Engineer: The surface this antibody Fv covers on ribosome-binding factor A, from Candidatus Buchananbacteria, takes in strands, loops and neighbouring helices.

The target sequence is: MAGRMEKVDELIAQQLGQIIVSEVELPKGSIVTITNVKTSPDLKHAKVSLSILPDDNKREVMSLLINNAYEFQKILNEKVTLRSVPKLRFQIDDSGQKAAELEALLDNLQ

The starting antibody is: VH: EVQLVQSGPELKKPGASVKVSCKASGYTFELYEYNWVRQAPGQGLEWMGWIQGLPPETTYADDFKGRFVFSLDTSVSTAYLQISSLKAEDTAVYYCERDSSGDNWGQGTLVTVSS VL: DIQVTQSPSSLSASVGDRVTITCITSTDIDDNLNWYQQKPGKVPKLLISGASTLQPGVPSRFSGSGSGTDFTLTISSLQPEDVATYYCLQKAAQPRTFGQGTKVEIK

Predicted starting complex, target first:
Amino acid sequence: MAGRMEKVDELIAQQLGQIIVSEVELPKGSIVTITNVKTSPDLKHAKVSLSILPDDNKREVMSLLINNAYEFQKILNEKVTLRSVPKLRFQIDDSGQKAAELEALLDNLQ
Amino acid sequence: EVQLVQSGPELKKPGASVKVSCKASGYTFELYEYNWVRQAPGQGLEWMGWIQGLPPETTYADDFKGRFVFSLDTSVSTAYLQISSLKAEDTAVYYCERDSSGDNWGQGTLVTVSS
Amino acid sequence: DIQVTQSPSSLSASVGDRVTITCITSTDIDDNLNWYQQKPGKVPKLLISGASTLQPGVPSRFSGSGSGTDFTLTISSLQPEDVATYYCLQKAAQPRTFGQGTKVEIK
């Protein structure tokens, strides 16, 4: 069930991951992972899902990324050859944390 | 543990106002998006709009522009839906839902508008 | 606004039957469609995200398929606990739009 948007999503995720690593200095001990990119079918917007660890750093890291979004967008626009480069929107992805919490609960029931 | 706990049922007269609360726990409240969904008795689900805190943004579906106001209070980790000038057709269950990779719904708040 | 037409509006089937529910959208939404289950008196529960991604804890008899404008939720072998109303939701554009719902009952 892969459409044309999946290739766009992969391209944005790959390029944006490199851009973030090269353009910002994260707080010590912070890890940011792009877990998903979902581009709207009209190519106007892309929702970028992020996993941020540790939890205590989530607010600081999100603020840092949002404050630099213009620069990330500018570099992305220069690097990709899409007819229209979507506007980035960041969001938190805590699905991995929820899965780990469920596994821990199930293990405790054993 | 992620929970959304909504305020209790409300019985109101036409023309009154109501404020439904949706209190979040177990995460950093303002980093997420919150949807409001309406379900009139015996009817389907209707998306009303959403709100987020960082960056601040709110969107209403066309039928909910005007009398319906979303807000956030980050100091108490609570999203609010305020409905002014209540009409009988506002009688419904109102849900808040956290827009994330998971499935996080409040338990719903019944608002009944009756003479 | 993206219109979402869900069919059938209701169905009645026997335990063990294969049940299919469809949603058709007015424009191409790629795979931006969720399926929800709502049992009487309960809150909606997400079954399928992204047209085909089964959520944790959802029985494997549920599956979703489709992309573009035509989407299907399938229950491979209907069970008594599947009595519910099912909704699709398009998330490709605002306003987000629910289908009208499909009430599933046991004969």

How are changes judged?

Analyst: Every structure and outcome comes from a computed prediction of the interface, with nothing measured in a lab. HC and LC mark the antibody's heavy and light chain residues, numbered sequentially along each chain.

Engineer: What does HC Pro55Gly do in CDR-H2?

Analyst: The proline rests against target Ile66. Glycine ranks lower, so the starting design remains our reference, the best so far. The new residue makes no lasting contact and the pose shifts, probably because the loop loses both a nonpolar ring and its stiffness.

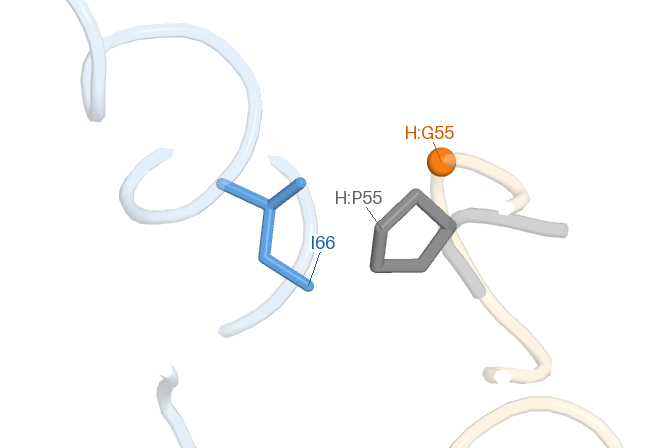
HC Pro55Gly is shown beside target Ile66, with the old side chain gray, the new residue orange and the target blue. In every panel, a dashed line is a polar contact in that particular model; the description keeps to bonds found in a majority of the models.

Engineer: And HC Leu31Gln, in CDR-H1?

Analyst: The leucine nestles among target Lys58, Arg59, Met62 and Ile92. Glutamine is predicted to bind far worse. No reliable pose emerges, but a polar amide plausibly suits this patch poorly, since even lysine and arginine offer long hydrocarbon stems.

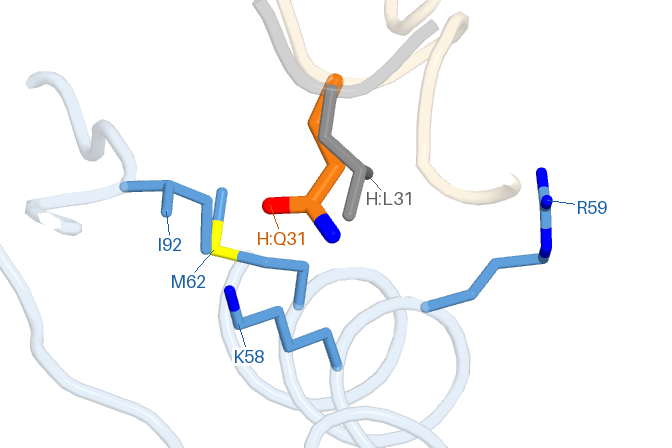
HC Leu31Gln is overlaid on the earlier pose, with target Lys58, Arg59, Met62 and Ile92.

Engineer: What about reversing a charge in CDR-L1, with LC Asp30Arg?

Analyst: The aspartate forms a salt bridge with target Lys38. The change is predicted to boost binding and becomes the reference. Arginine pairs with target Asp9, lies against Met5 and hydrogen bonds to the backbones of Met5 and Thr39. Its reach and multiple hydrogen bond donors seem to outweigh the lost bridge.

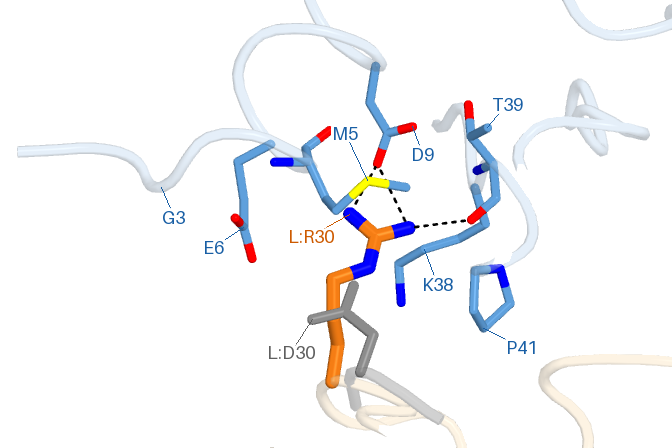
LC Asp30Arg is shown among target Met5, Asp9, Lys38 and Thr39.

Engineer: How does HC Leu54Phe fare?

Analyst: This leucine touches target Ile66. Phenylalanine ranks lower than the reference. It keeps that contact and adds target Ser63, so the contacts don't explain the drop.

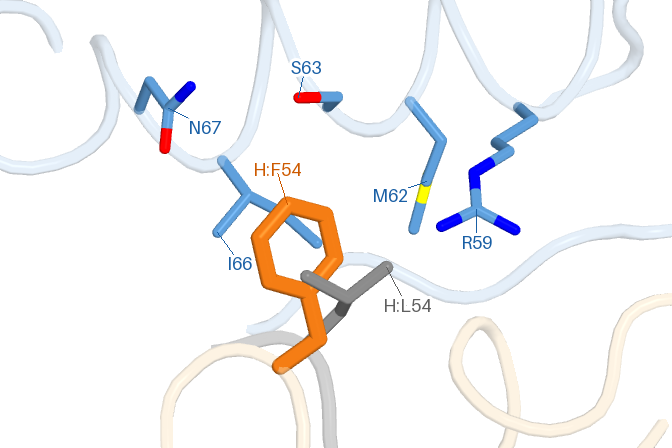
HC Leu54Phe appears near target Met62, Ser63 and Ile66.

Engineer: The next step combines HC Arg98Lys and LC Asp31Trp. What happens?

Analyst: Both original residues form salt bridges, the arginine with target Asp94 and the aspartate with target Lys38. The pair is predicted to diminish binding sharply. There is no trustworthy pose, and although disrupted charge pairing is plausible, neither change can be singled out.

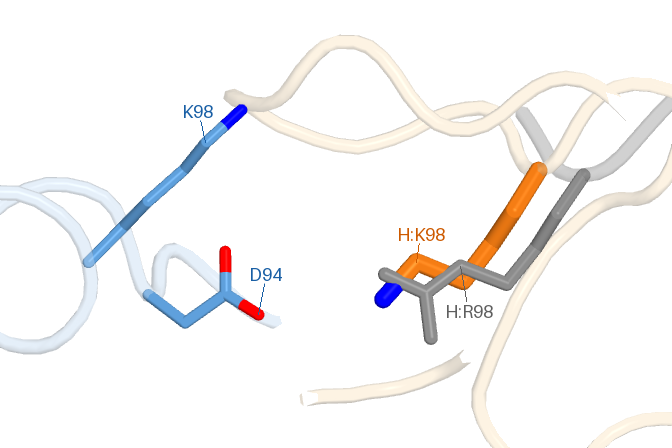
HC Arg98Lys is drawn with target Asp94 and Lys98.

Engineer: And LC Ala92Ile, in CDR-L3?

Analyst: The alanine touches target Pro41. Isoleucine is predicted to bind better and joins the reference. It spreads across target Lys38, Thr39 and Pro41, while LC Thr27 also meets that proline. The larger nonpolar side chain probably fills space that alanine leaves open.

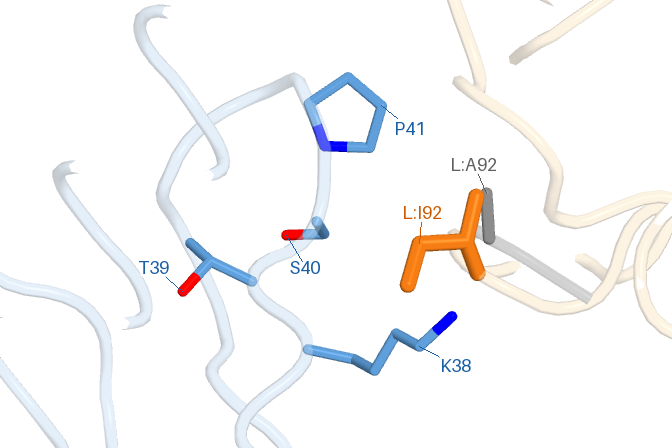
LC Ala92Ile is shown along target Lys38, Thr39, Ser40 and Pro41.

Engineer: What does HC Asp99Leu do in CDR-H3?

Analyst: In the current reference, the aspartate pairs with target Lys47. Leucine ranks far lower. It finds no stable partner, and the bridges from HC Glu33 to target Lys47 and from HC Arg98 to target Asp94 also disappear. The aspartate may help organize a wider polar network.

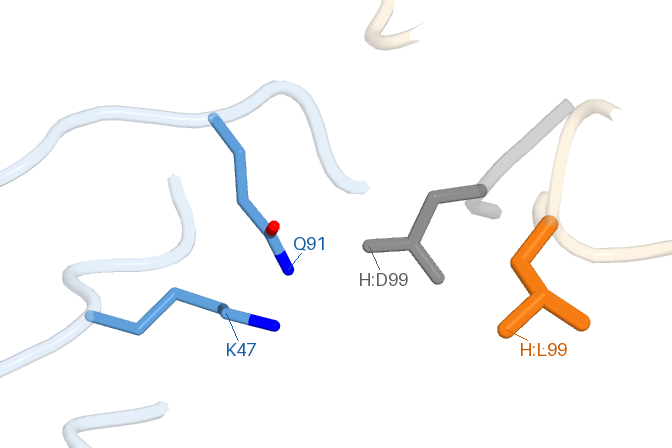
HC Asp99Leu appears with target Lys47 and Gln91.

Engineer: How about HC Glu33Tyr?

Analyst: The glutamate bridges to target Lys47 and Arg89. With tyrosine, the design is predicted to bind much worse. Tyrosine lies against target Arg89 and hydrogen bonds to it, but HC Asp99 loses its own bridge. A neutral ring is apparently a poor substitute for an acid on this basic patch.

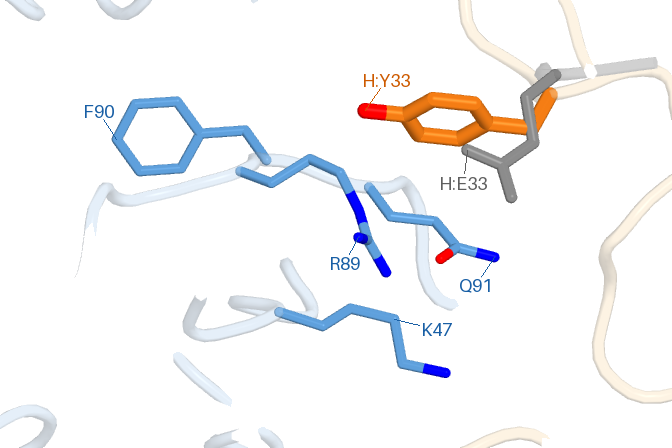
HC Glu33Tyr is drawn with target Lys47, Arg89, Phe90 and Gln91.

Engineer: What comes of LC Ile92Glu?

Analyst: The isoleucine covers target Lys38, Thr39 and Pro41. Glutamate ranks far lower. It keeps only the proline contact, and LC Thr27 loses its hold there. Despite the nearby lysine, this spot seems to prefer nonpolar bulk.

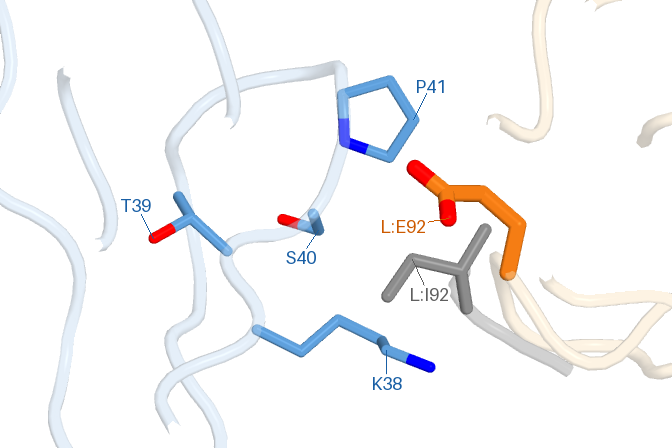
LC Ile92Glu is shown beside target Lys38, Thr39, Ser40 and Pro41.

Engineer: And HC Arg98Phe?

Analyst: The arginine pairs with target Asp94 while sitting near the similarly charged target Lys98. Phenylalanine is predicted to diminish binding greatly. It makes no persistent contact, and HC Glu33 loses its bridge to target Lys47. The arginine's charge pairing likely matters more than any repulsion it brings.

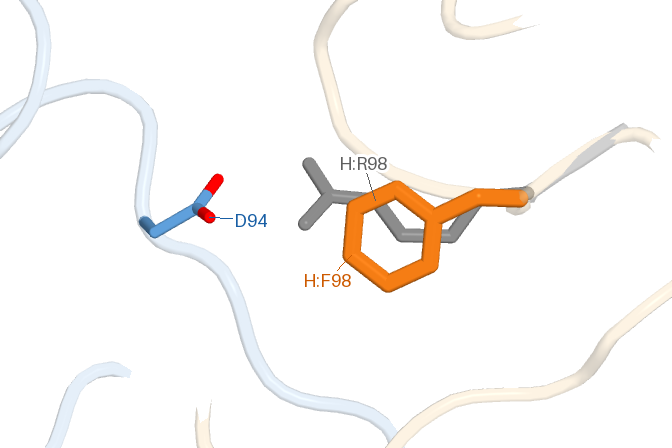
HC Arg98Phe appears beside target Asp94.

Engineer: What if HC Leu54Ile comes together with HC Arg98His?

Analyst: The leucine meets target Ile66, and the arginine holds target Asp94. This variant ranks far below the reference. Isoleucine preserves its contact, whereas the shorter, mostly neutral histidine has no regular partner. That fits a need for the arginine, though this step doesn't separate the changes.

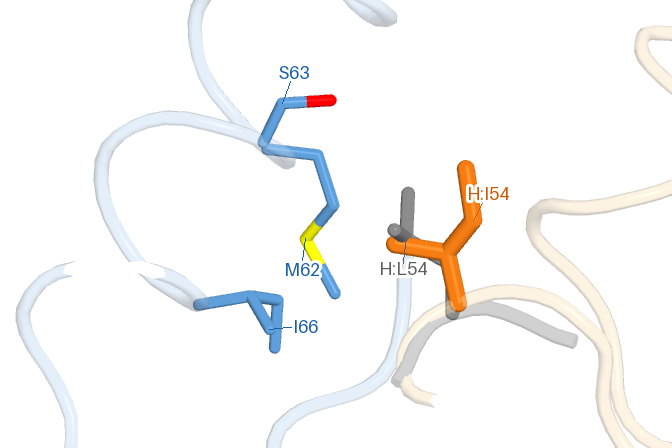
HC Leu54Ile is drawn with target Met62, Ser63 and Ile66.

Engineer: How does HC Tyr32Ile turn out?

Analyst: The tyrosine hydrogen bonds to target Asp94. Isoleucine is predicted to bind worse. It only grazes target Ile92, and the missing reach and hydroxyl probably account for the decline.

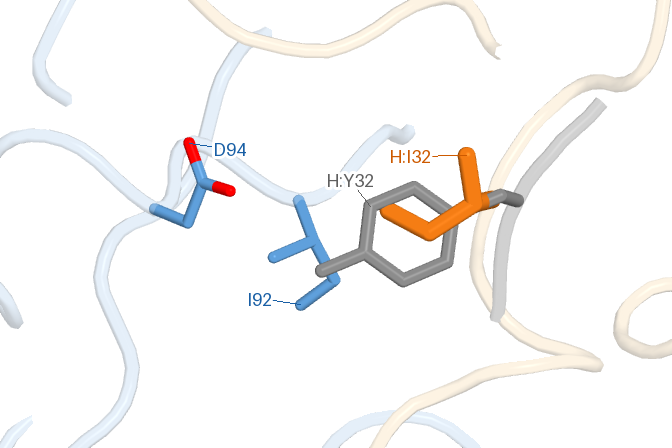
HC Tyr32Ile is shown with target Ile92 and Asp94.

Engineer: And HC Ser101Asp?

Analyst: The serine also hydrogen bonds to target Asp94. The variant ranks about level with the reference, which keeps serine. Aspartate gives up that bond and sits near the negative target Asp93, so the contacts leave this tolerance unexplained.

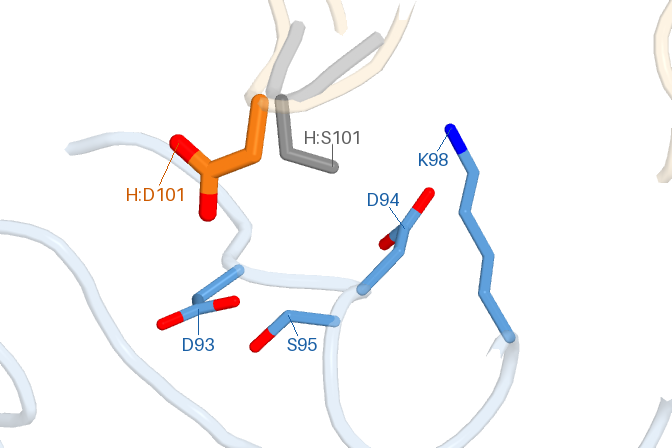
HC Ser101Asp appears among target Asp93, Asp94, Ser95 and Lys98.

Engineer: What does LC Arg30Leu do?

Analyst: The arginine engages target Met5, Asp9 and the backbone of Thr39. Leucine ranks lower. It leans on target Ala2 and Met5 but supplies neither the salt bridge nor the hydrogen bond, suggesting that packing alone can't match arginine here.

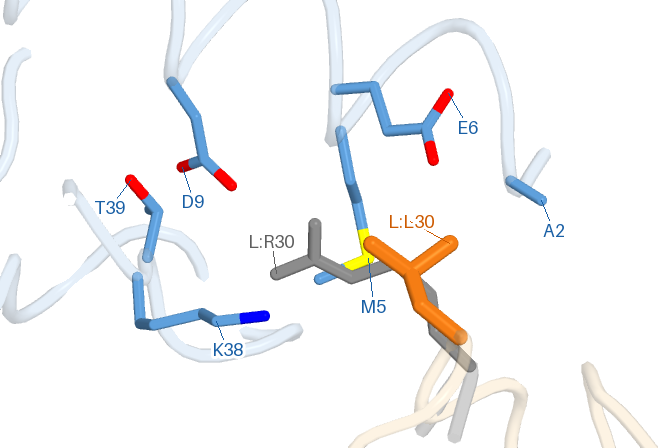
LC Arg30Leu is drawn with target Ala2, Met5, Asp9 and Thr39.

Engineer: What about HC Asp99Gln with LC Ile92Gln?

Analyst: The aspartate pairs with target Lys47, and the isoleucine lies over target Lys38, Thr39 and Pro41. Together the changes are predicted to diminish binding severely. The pose is too uncertain to read. The result agrees with earlier substitutions at both positions, but the blame can't be divided.

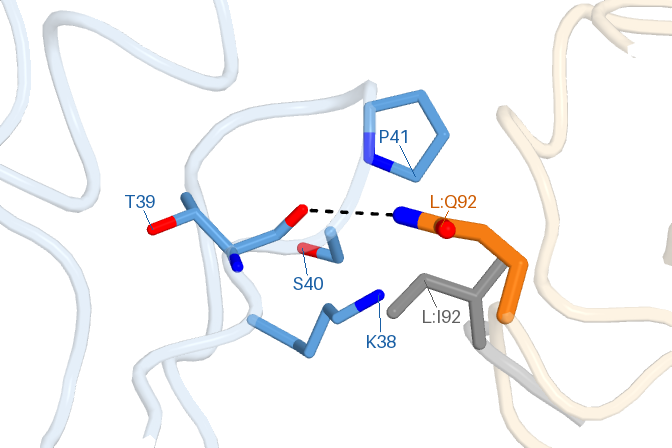
LC Ile92Gln is shown with target Lys38, Thr39, Ser40 and Pro41.

Engineer: And HC Asn104Trp with LC Pro95Ser?

Analyst: Neither original residue touches the target consistently. The pair ranks higher, and both enter the reference. Tryptophan settles against target Gln97, Lys98 and Glu101 and hydrogen bonds to that glutamate, while serine still has no regular partner. HC Glu33 and HC Asp99 trade their bridges to target Lys47 for hydrogen bonds to target Gln91, and HC Arg98 gains one to target Gln97. The broad ring covering this helix is a likely explanation, but an indirect effect of the serine remains possible.

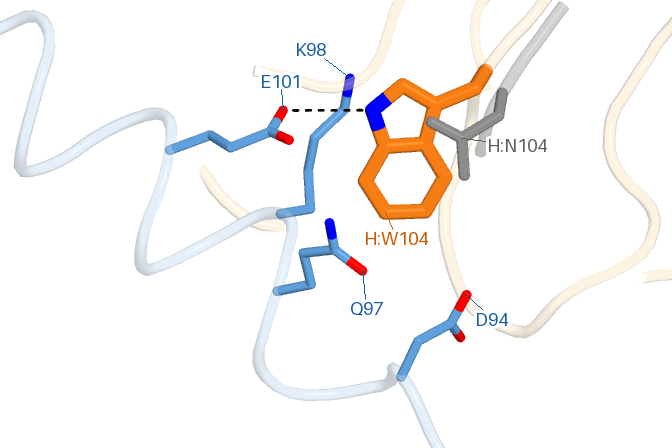
HC Asn104Trp appears with target Gln97, Lys98 and Glu101, with the earlier binder overlaid on the new pose.

Engineer: How do LC Asn32Asp and LC Gln94Leu fare together?

Analyst: The asparagine just brushes target Lys38, and the glutamine rests on target Arg89. Predicted binding is essentially unchanged, so the reference stands. Aspartate bridges to target Lys47, and leucine meets target His45 and Arg89. These and other gains may be offset by lost hydrogen bonds to target Gln91 and Gln97.

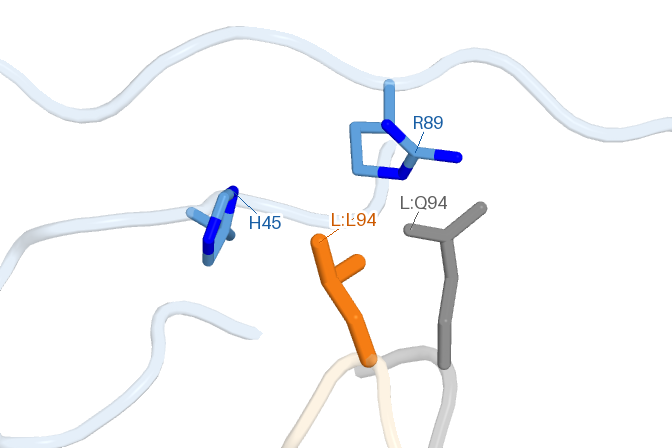
LC Gln94Leu is drawn beside target His45 and Arg89.

Engineer: Which design comes out best overall?

Analyst: It carries LC Asp30Arg, LC Ala92Ile, LC Pro95Ser and HC Asn104Trp. It ranks far higher than the start, and its interface is modelled with confidence.

Its sequence is: VH: EVQLVQSGPELKKPGASVKVSCKASGYTFELYEYNWVRQAPGQGLEWMGWIQGLPPETTYADDFKGRFVFSLDTSVSTAYLQISSLKAEDTAVYYCERDSSGDWWGQGTLVTVSS VL: DIQVTQSPSSLSASVGDRVTITCITSTDIRDNLNWYQQKPGKVPKLLISGASTLQPGVPSRFSGSGSGTDFTLTISSLQPEDVATYYCLQKIAQSRTFGQGTKVEIK

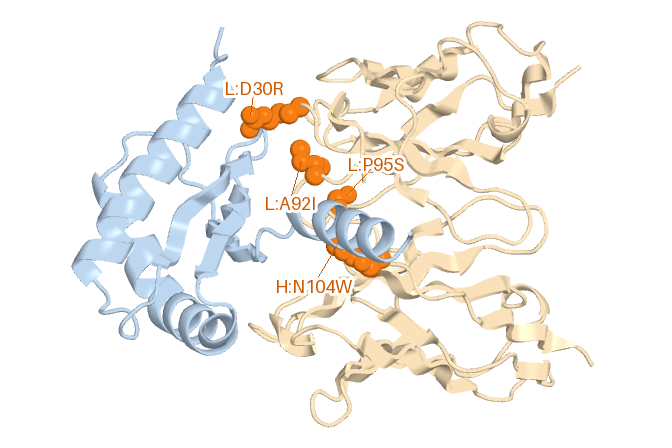
The whole final complex shows the target in pale blue and the binder in pale orange, with side chains that differ from the start as orange spheres.

Engineer: So what does this target want from a binder?

Analyst: The predictions favor well-placed charges: arginine at LC 30 for target Glu6, Asp9 and the Thr39 backbone, arginine at HC 98 for target Asp94, and glutamate at HC 33 for target Arg89. They also favor keeping HC Asp99, although its final contact is a backbone hydrogen bond to target Gln91, so its value may go beyond charge pairing.

Around these, they favor nonpolar side chains: HC Leu31 by target Met62, HC Pro55 on target Ile66, and LC Ile92 over target Pro41. HC Tyr32 suits the surface near target Ile92. HC Trp104 extends coverage to the helix bearing target Glu101, though its benefit appears only alongside LC Ser95.

The predictions argue against putting polar groups at HC 31 or LC 92, removing the charges at LC 30, HC 33, HC 98 or HC 99, trimming HC Tyr32 or HC Pro55, and enlarging HC Leu54 to phenylalanine.